Fitting a nanobody to a MafI family immunity protein

A surface that mixes charged side chains with greasy ones poses a double problem: a binder must cover the nonpolar patches without stranding the polar groups between them. The largely helical site studied here, on a MafI family immunity protein from Bacillota, sets aspartates, glutamates and a lysine among aliphatic residues and tyrosines. All structures and outcomes below are computed predictions, untested by experiment.

Target: MNMDIILDIAKRIKLPTKDIELIGEYLEYREWGIAFEVLCSAIEYDKIQISLVDYSEIKQIGEYMEMDKELWEVFKI

Starting nanobody: EVQLVESGGGLVQAGESLRLSCAASGSIEGIIVWGWYRQPPGKQREGVAAITGSGSTAYAESVKGRFAISKANAKNTVYLQMNSLRPEDTAVYYCKVHSRTGDYWGQGTQVTVSS

Predicted structure:
Amino acid sequence: MNMDIILDIAKRIKLPTKDIELIGEYLEYREWGIAFEVLCSAIEYDKIQISLVDYSEIKQIGEYMEMDKELWEVFKI
Amino acid sequence: EVQLVESGGGLVQAGESLRLSCAASGSIEGIIVWGWYRQPPGKQREGVAAITGSGSTAYAESVKGRFAISKANAKNTVYLQMNSLRPEDTAVYYCKVHSRTGDYWGQGTQVTVSS
Repeated sequence: MNMDIILDIAKRIKLPTKDIELIGEYLEYREWGIAFEVLCSAIEYDKIQISLVDYSEIKQIGEYMEMDKELWEVFKI
Repeated sequence: EVQLVESGGGLVQAGESLRLSCAASGSIEGIIVWGWYRQPPGKQREGVAAITGSGSTAYAESVKGRFAISKANAKNTVYLQMNSLRPEDTAVYYCKVHSRTGDYWGQGTQVTVSS
């Protein structure tokens, strides 16, 4: 799985530039878990409504990396 | 208005340890990541360590196994334990918070490691 998808999702849902930059920084360090947690935390805190397609992609990433489901189960769809 | 204040820097000899602290002067809403960065003399600032709200950590390769980041949520404080210090660890160390209200930076604390 190509983890640049995390950055692609962040851009597609139009997260603030500072979040996109930080996600990009952690992807460069191969710290994919932290990059993913930044994405998910920003969505939850800002209460961003996301599409079923975006949710499905985020869920697949989280399951692939075996991360805590609470990171994405709280999203508004 | 909210300030991050680093402390614990100083002059030490190679092989010794230091513990840096970073405390926020008030509450910051929506903290996602605490980070430590450093700027060696004549070089660009570089990432050192990070810890997220869930407790996930990351380290630069040059410090893995020697440095440890931790946080005390009740004290609104993050720490950097620096063991087995080397002259190349000499730098100004900065604390950073990435939050939903913005990024916050401390003023920096000098760490100098002599051989």

Residues are numbered sequentially along each chain, without an antibody numbering scheme. Every substitution is in the nanobody, and each mutant is compared with the baseline, the best design so far.

1. S54K and Y59S alter CDR2, where S54 hydrogen-bonds to the target's E37 and Y59 grazes its E31. The pair is expected to help and enters the baseline. K54 keeps the backbone hydrogen bond and lies against the target's E37 and L71, while S59 remains peripheral. The lysine's long stem plausibly adds useful packing, although neither substitution is tested alone.

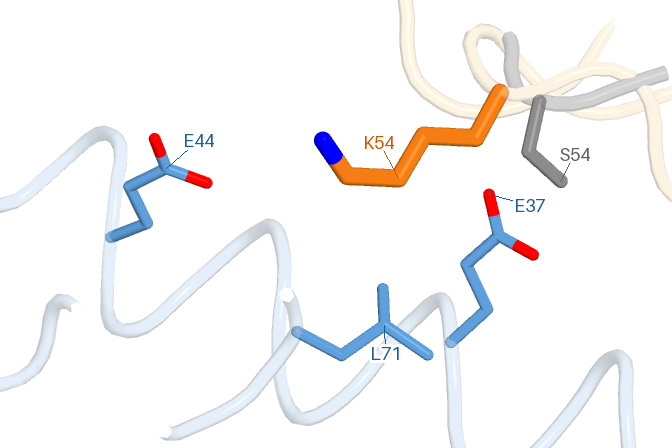
S54K near the target's E37, E44 and L71, with the old side chain gray, the new one orange and target residues blue. Only one of the repeated predictions is pictured each time, with dashes for its possible hydrogen bonds; some don't hold up in repeat predictions, and the text doesn't count them.

2. T52A and T57K in CDR2 come with D103S in CDR3. T52 rests on the target's I34 and E37, hydrogen-bonding to the latter; T57 and D103 only brush its I34 and K18. This mutant is expected to hurt badly. A52 keeps only the packing on E37, and the framework's Y37 loses its hydrogen bond to the target's E25. Threonine, offering both methyl and hydroxyl, probably suits this mixed spot better.

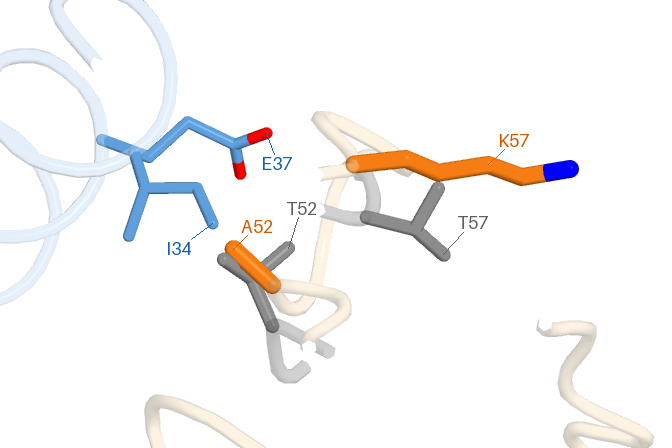
T52A and T57K beside the target's I34 and E37.

3. I32K, A58H and H98W span all three loops. I32 lies on the target's V38, S41 and Y45, A58 on its E31 and I34, and H98 on its K18, D19 and L22, with a hydrogen bond to D19. Together they are expected to hurt greatly, and no reliable binding arrangement emerges. A charge on a nonpolar patch and an oversized ring at 98 are both possible causes.

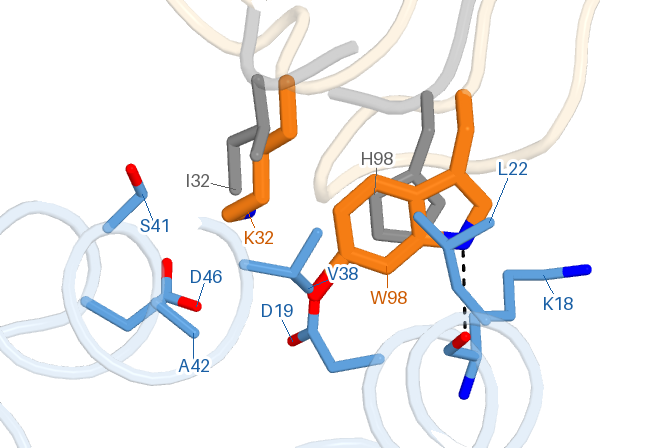
H98W and I32K with the target's K18, D19, L22, V38, S41 and D46.

4. A50G trims a CDR2 residue touching the target's Y26. R100S removes a CDR3 arginine that forms salt bridges with its D19 and D46 and covers A42 and Y45. The combination is expected to help and is carried forward. S100 still meets Y45, the binder's V33 settles on Y26, and its S99 backbone bonds to K18. Smaller residues may allow a closer fit that outweighs the lost salt bridges.

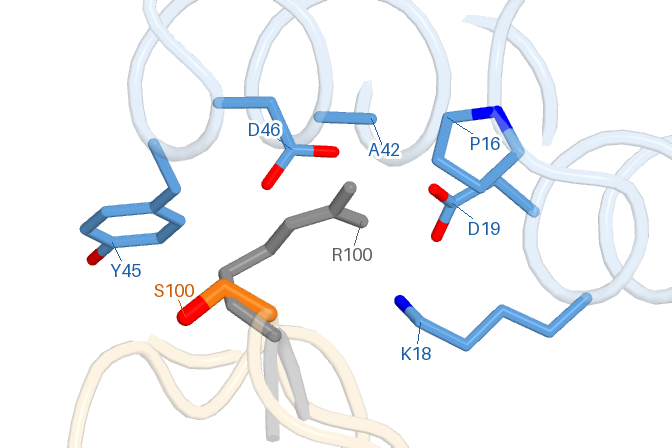
R100S among the target's K18, D19, A42, Y45 and D46.

5. G30A, G50I and K96G replace residues in marginal contact with the target's Y45, Y26 and L22, respectively. The set is expected to hurt severely. A30 gains Y45 and I50 gains the target's I34, but the binder's V33 leaves L22 and Y26, and its Y37 stops bonding to E25. Bulk at 50 may wedge the surfaces apart.

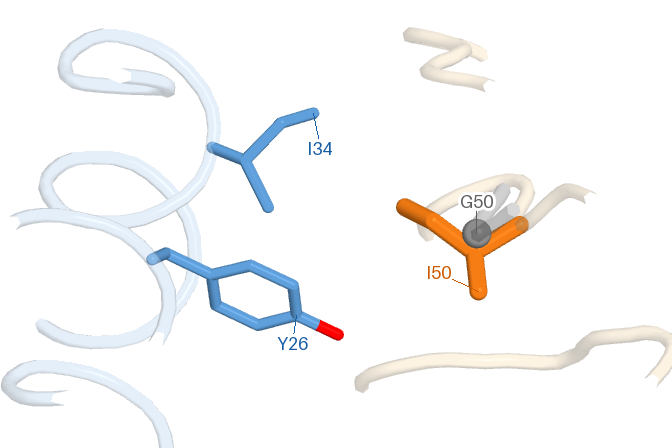
G50I near the target's Y26 and I34.

6. G30M and S100Y enlarge two residues beside the target's Y45, which G30 skims and S100 leans on. They are expected to hurt considerably. Both newcomers contact Y45, and Y100 also reaches the target's S41 and makes a backbone bond to its K18. However, the binder's I32 loses A42 and Y45, suggesting that the added bulk displaces existing packing.

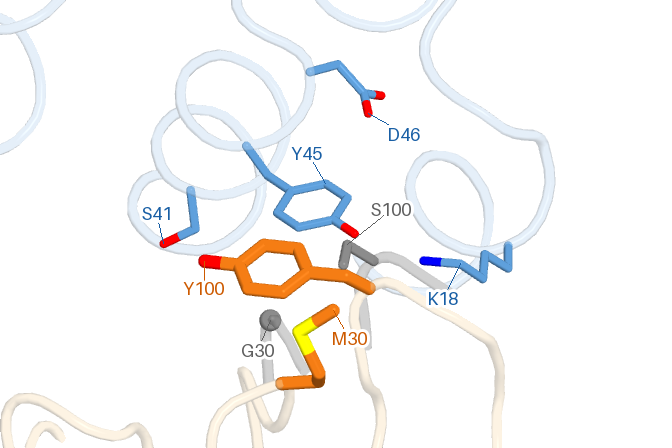
S100Y and G30M with the target's K18, S41, Y45 and D46.

7. V33E puts a carboxylate where CDR1 covers the target's L22 and Y26, and K96S shortens a side chain that grazes L22. The mutant is expected to hurt heavily. The nanobody docks differently, with E33 hydrogen-bonded to the target's S51, against its V53 and close to its like-charged D54. The cost of burying a charge on the original greasy patch could explain the move.

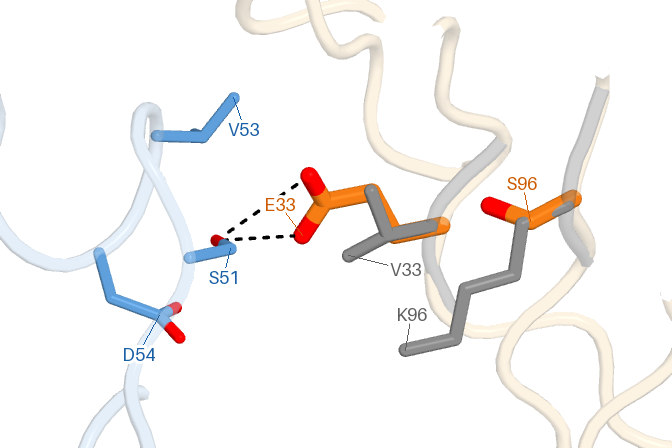
V33E and K96S by the target's S51, V53 and D54, with the old binder laid onto the new pose.

8. I32A, S56Y and S99T come next. I32 spans the target's V38, S41, A42 and Y45, S56 hydrogen-bonds to its E37, and the S99 backbone bonds to its K18. These substitutions are expected to hurt a great deal. A32 and T99 make no lasting contact, and Y56 trades E37 for packing on the target's M67. Each loop gives up a hold, so the blame may be shared.

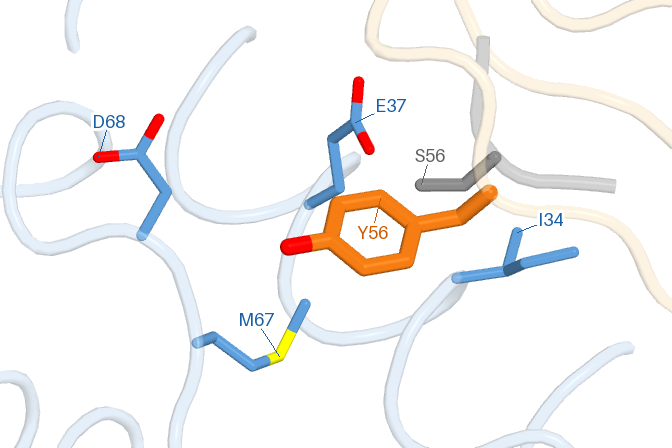
S56Y near the target's I34, E37, M67 and D68.

9. G30W, S56N and A58N change residues that respectively skim the target's Y45, hydrogen-bond to its E37 and touch its E31. This combination is expected to hurt. N56 preserves the bond, N58 adds the target's I34, and W30 covers its E44 and Y45. The binder's K54 gains a salt bridge to D68, while its K64 loses one to E31. I32 again loses A42 and Y45, perhaps crowded out from position 30.

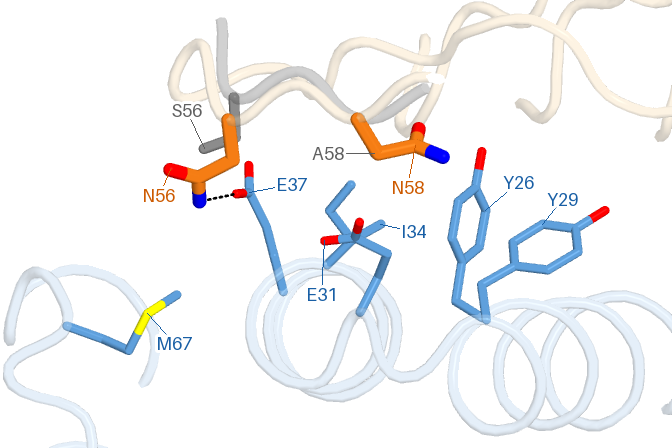
A58N and S56N with the target's Y26, Y29, E31, I34 and E37.

10. S99Y and S100T replace the CDR3 serines that make a backbone bond to the target's K18 and rest on its Y45. The two are expected to hurt substantially. T100 meets the target's D19, A42 and D46, hydrogen-bonding to D46, but Y99 merely brushes D19. The new contacts apparently fail to repay the lost grip on K18.

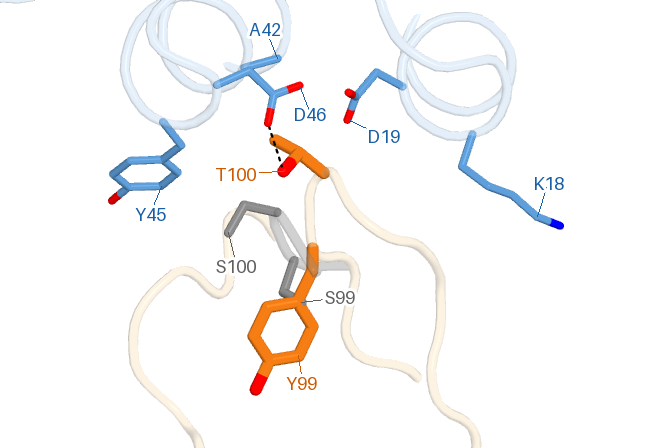
S100T and S99Y among the target's K18, D19, A42, Y45 and D46.

11. A58F, S100G and D103E alter residues that touch the target's E31, rest on its Y45 and graze its K18, respectively. The trio is expected to help and becomes the baseline. F58 spreads over the target's Y26, Y29 and E31, the G100 backbone bonds to K18, and E103 lies against that lysine, though the binder's K64 loses its salt bridge to E31. Aromatic packing and a more pliable CDR3 may both contribute.

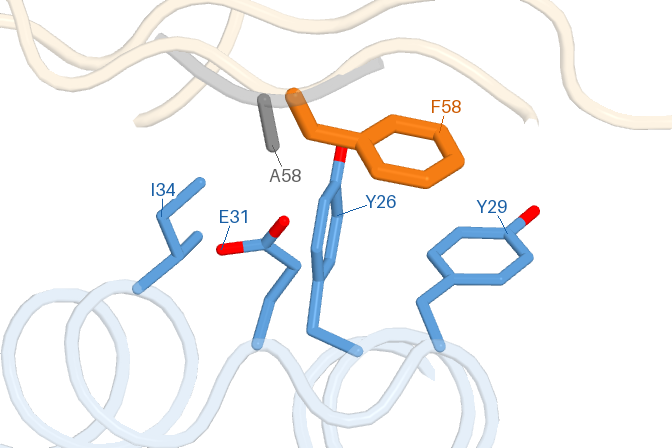
A58F beside the target's Y26, Y29, E31 and I34.

12. H98Y and S99Q act where H98 sits on the target's K18 and L22 and hydrogen-bonds to D19, and the S99 backbone holds K18. This pair is expected to hurt sharply, leaving no dependable model of the complex. Tyrosine, like tryptophan earlier, may be too large to reproduce histidine's fit.

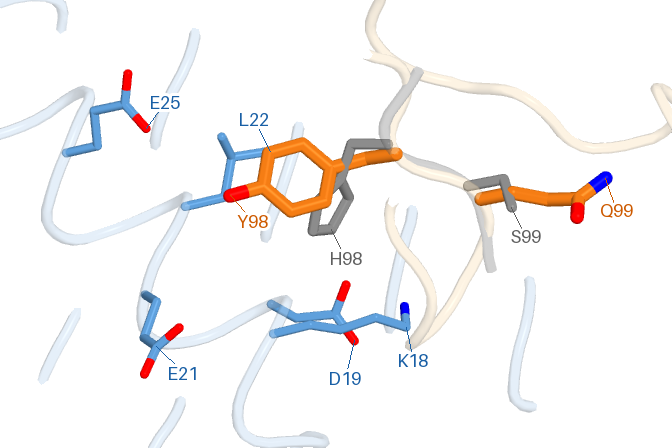
H98Y and S99Q near the target's K18, D19 and L22, with the mutant laid onto the baseline's pose.

13. I32L moves the branch of a side chain lying on the target's V38, S41 and A42, and G102D adds a carboxylate where CDR3 skims its K18. The mutant is expected to hurt. L32 exchanges V38 for Y45, and D102 finds no stable partner. The binder's K96 gains a salt bridge to E25, but backbone bonds from K54 to E37 and from S99 and G100 to K18 disappear, suggesting a shifted fit.

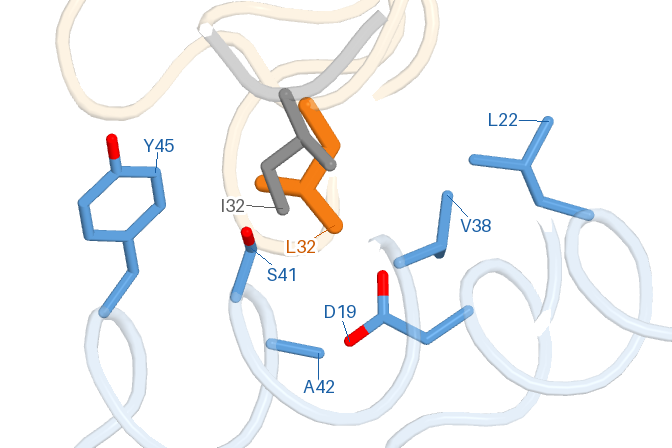
I32L with the target's L22, V38, S41, A42 and Y45.

14. S56D, H98Y and S99E replace a serine that touches the target's I34 and bonds to its E37, the histidine bonded to its D19, and the serine holding its K18. They are expected to hurt markedly, and the nanobody cannot be placed with confidence. The new carboxylates could be repelled by E37 and D19, although H98Y has fared as poorly without them.

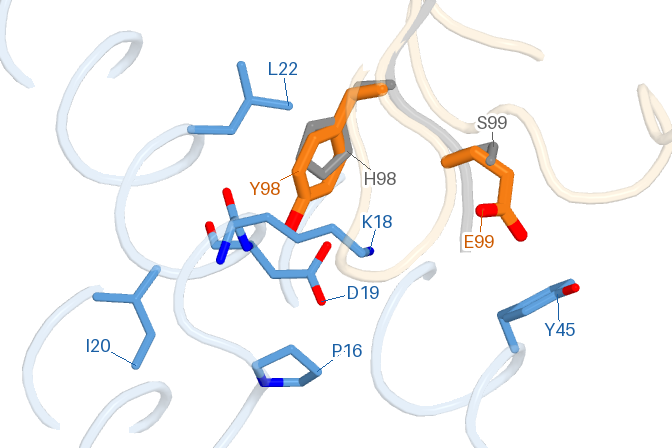
H98Y and S99E near the target's K18, D19 and L22, with the mutant laid onto the baseline's pose.

15. G30I and G50Y add large side chains to glycines that only just reach the target's Y45 and Y26. The result is expected to hurt greatly, with no trustworthy docking. A lack of room would agree with the earlier enlargements at both positions.

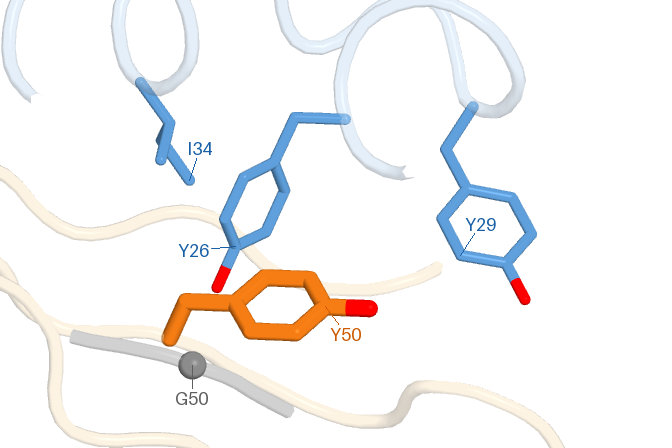
G50Y near the target's Y26, Y29 and I34.

16. E29D shortens a CDR1 residue that by now has no steady partner, while S99N and G102P change residues that bond to and skim the target's K18. The mutant is expected to hurt badly. None of the new residues holds the target, and G100 loses its backbone bond to K18, although the binder's E103 gains a salt bridge there. Proline or asparagine may reshape the loop.

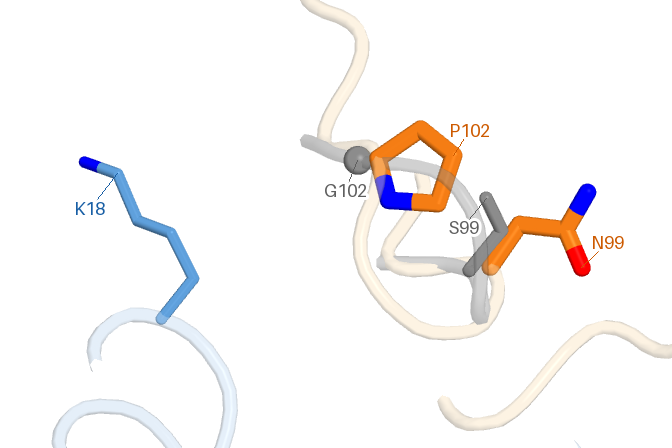
S99N and G102P beside the target's K18.

The best design is mutant 11, which carries A50G, S54K, A58F, Y59S, R100G and D103E and is predicted to improve greatly on the start, with a confidently modelled interface.

Final nanobody: EVQLVESGGGLVQAGESLRLSCAASGSIEGIIVWGWYRQPPGKQREGVAGITGKGSTFSAESVKGRFAISKANAKNTVYLQMNSLRPEDTAVYYCKVHSGTGEYWGQGTQVTVSS

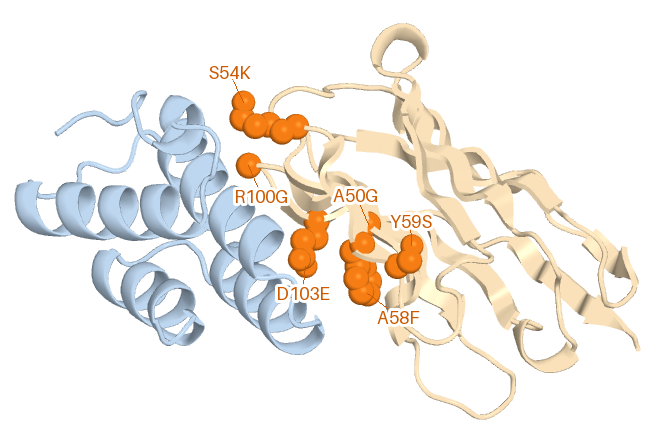
The final complex, with the target pale blue, the nanobody pale orange and side chains that differ from the start as orange spheres.

Because substitutions come in groups, the lessons for single positions are inferences. The predictions favor branched nonpolar residues in CDR1: I32 on the target's V38, S41 and A42, and V33 on its L22 and Y26. In CDR2 they favor the small hydroxyl-bearing T52 and S56 around the target's E37, the long K54 reaching its L71, and the aromatic F58 against its Y26 and Y29. The framework's Y37 supplies a hydrogen bond to the target's E25.

In CDR3 they favor histidine at 98 to bond with the target's D19, serine and glycine at 99 and 100 to present backbone to its K18, and E103 alongside that lysine, with T101 on its Y45. They argue against bulk at binder positions 30, 50 and 98 to 100, charges at 32 and 33, and new salt bridges gained at the expense of backbone hydrogen bonds or close packing.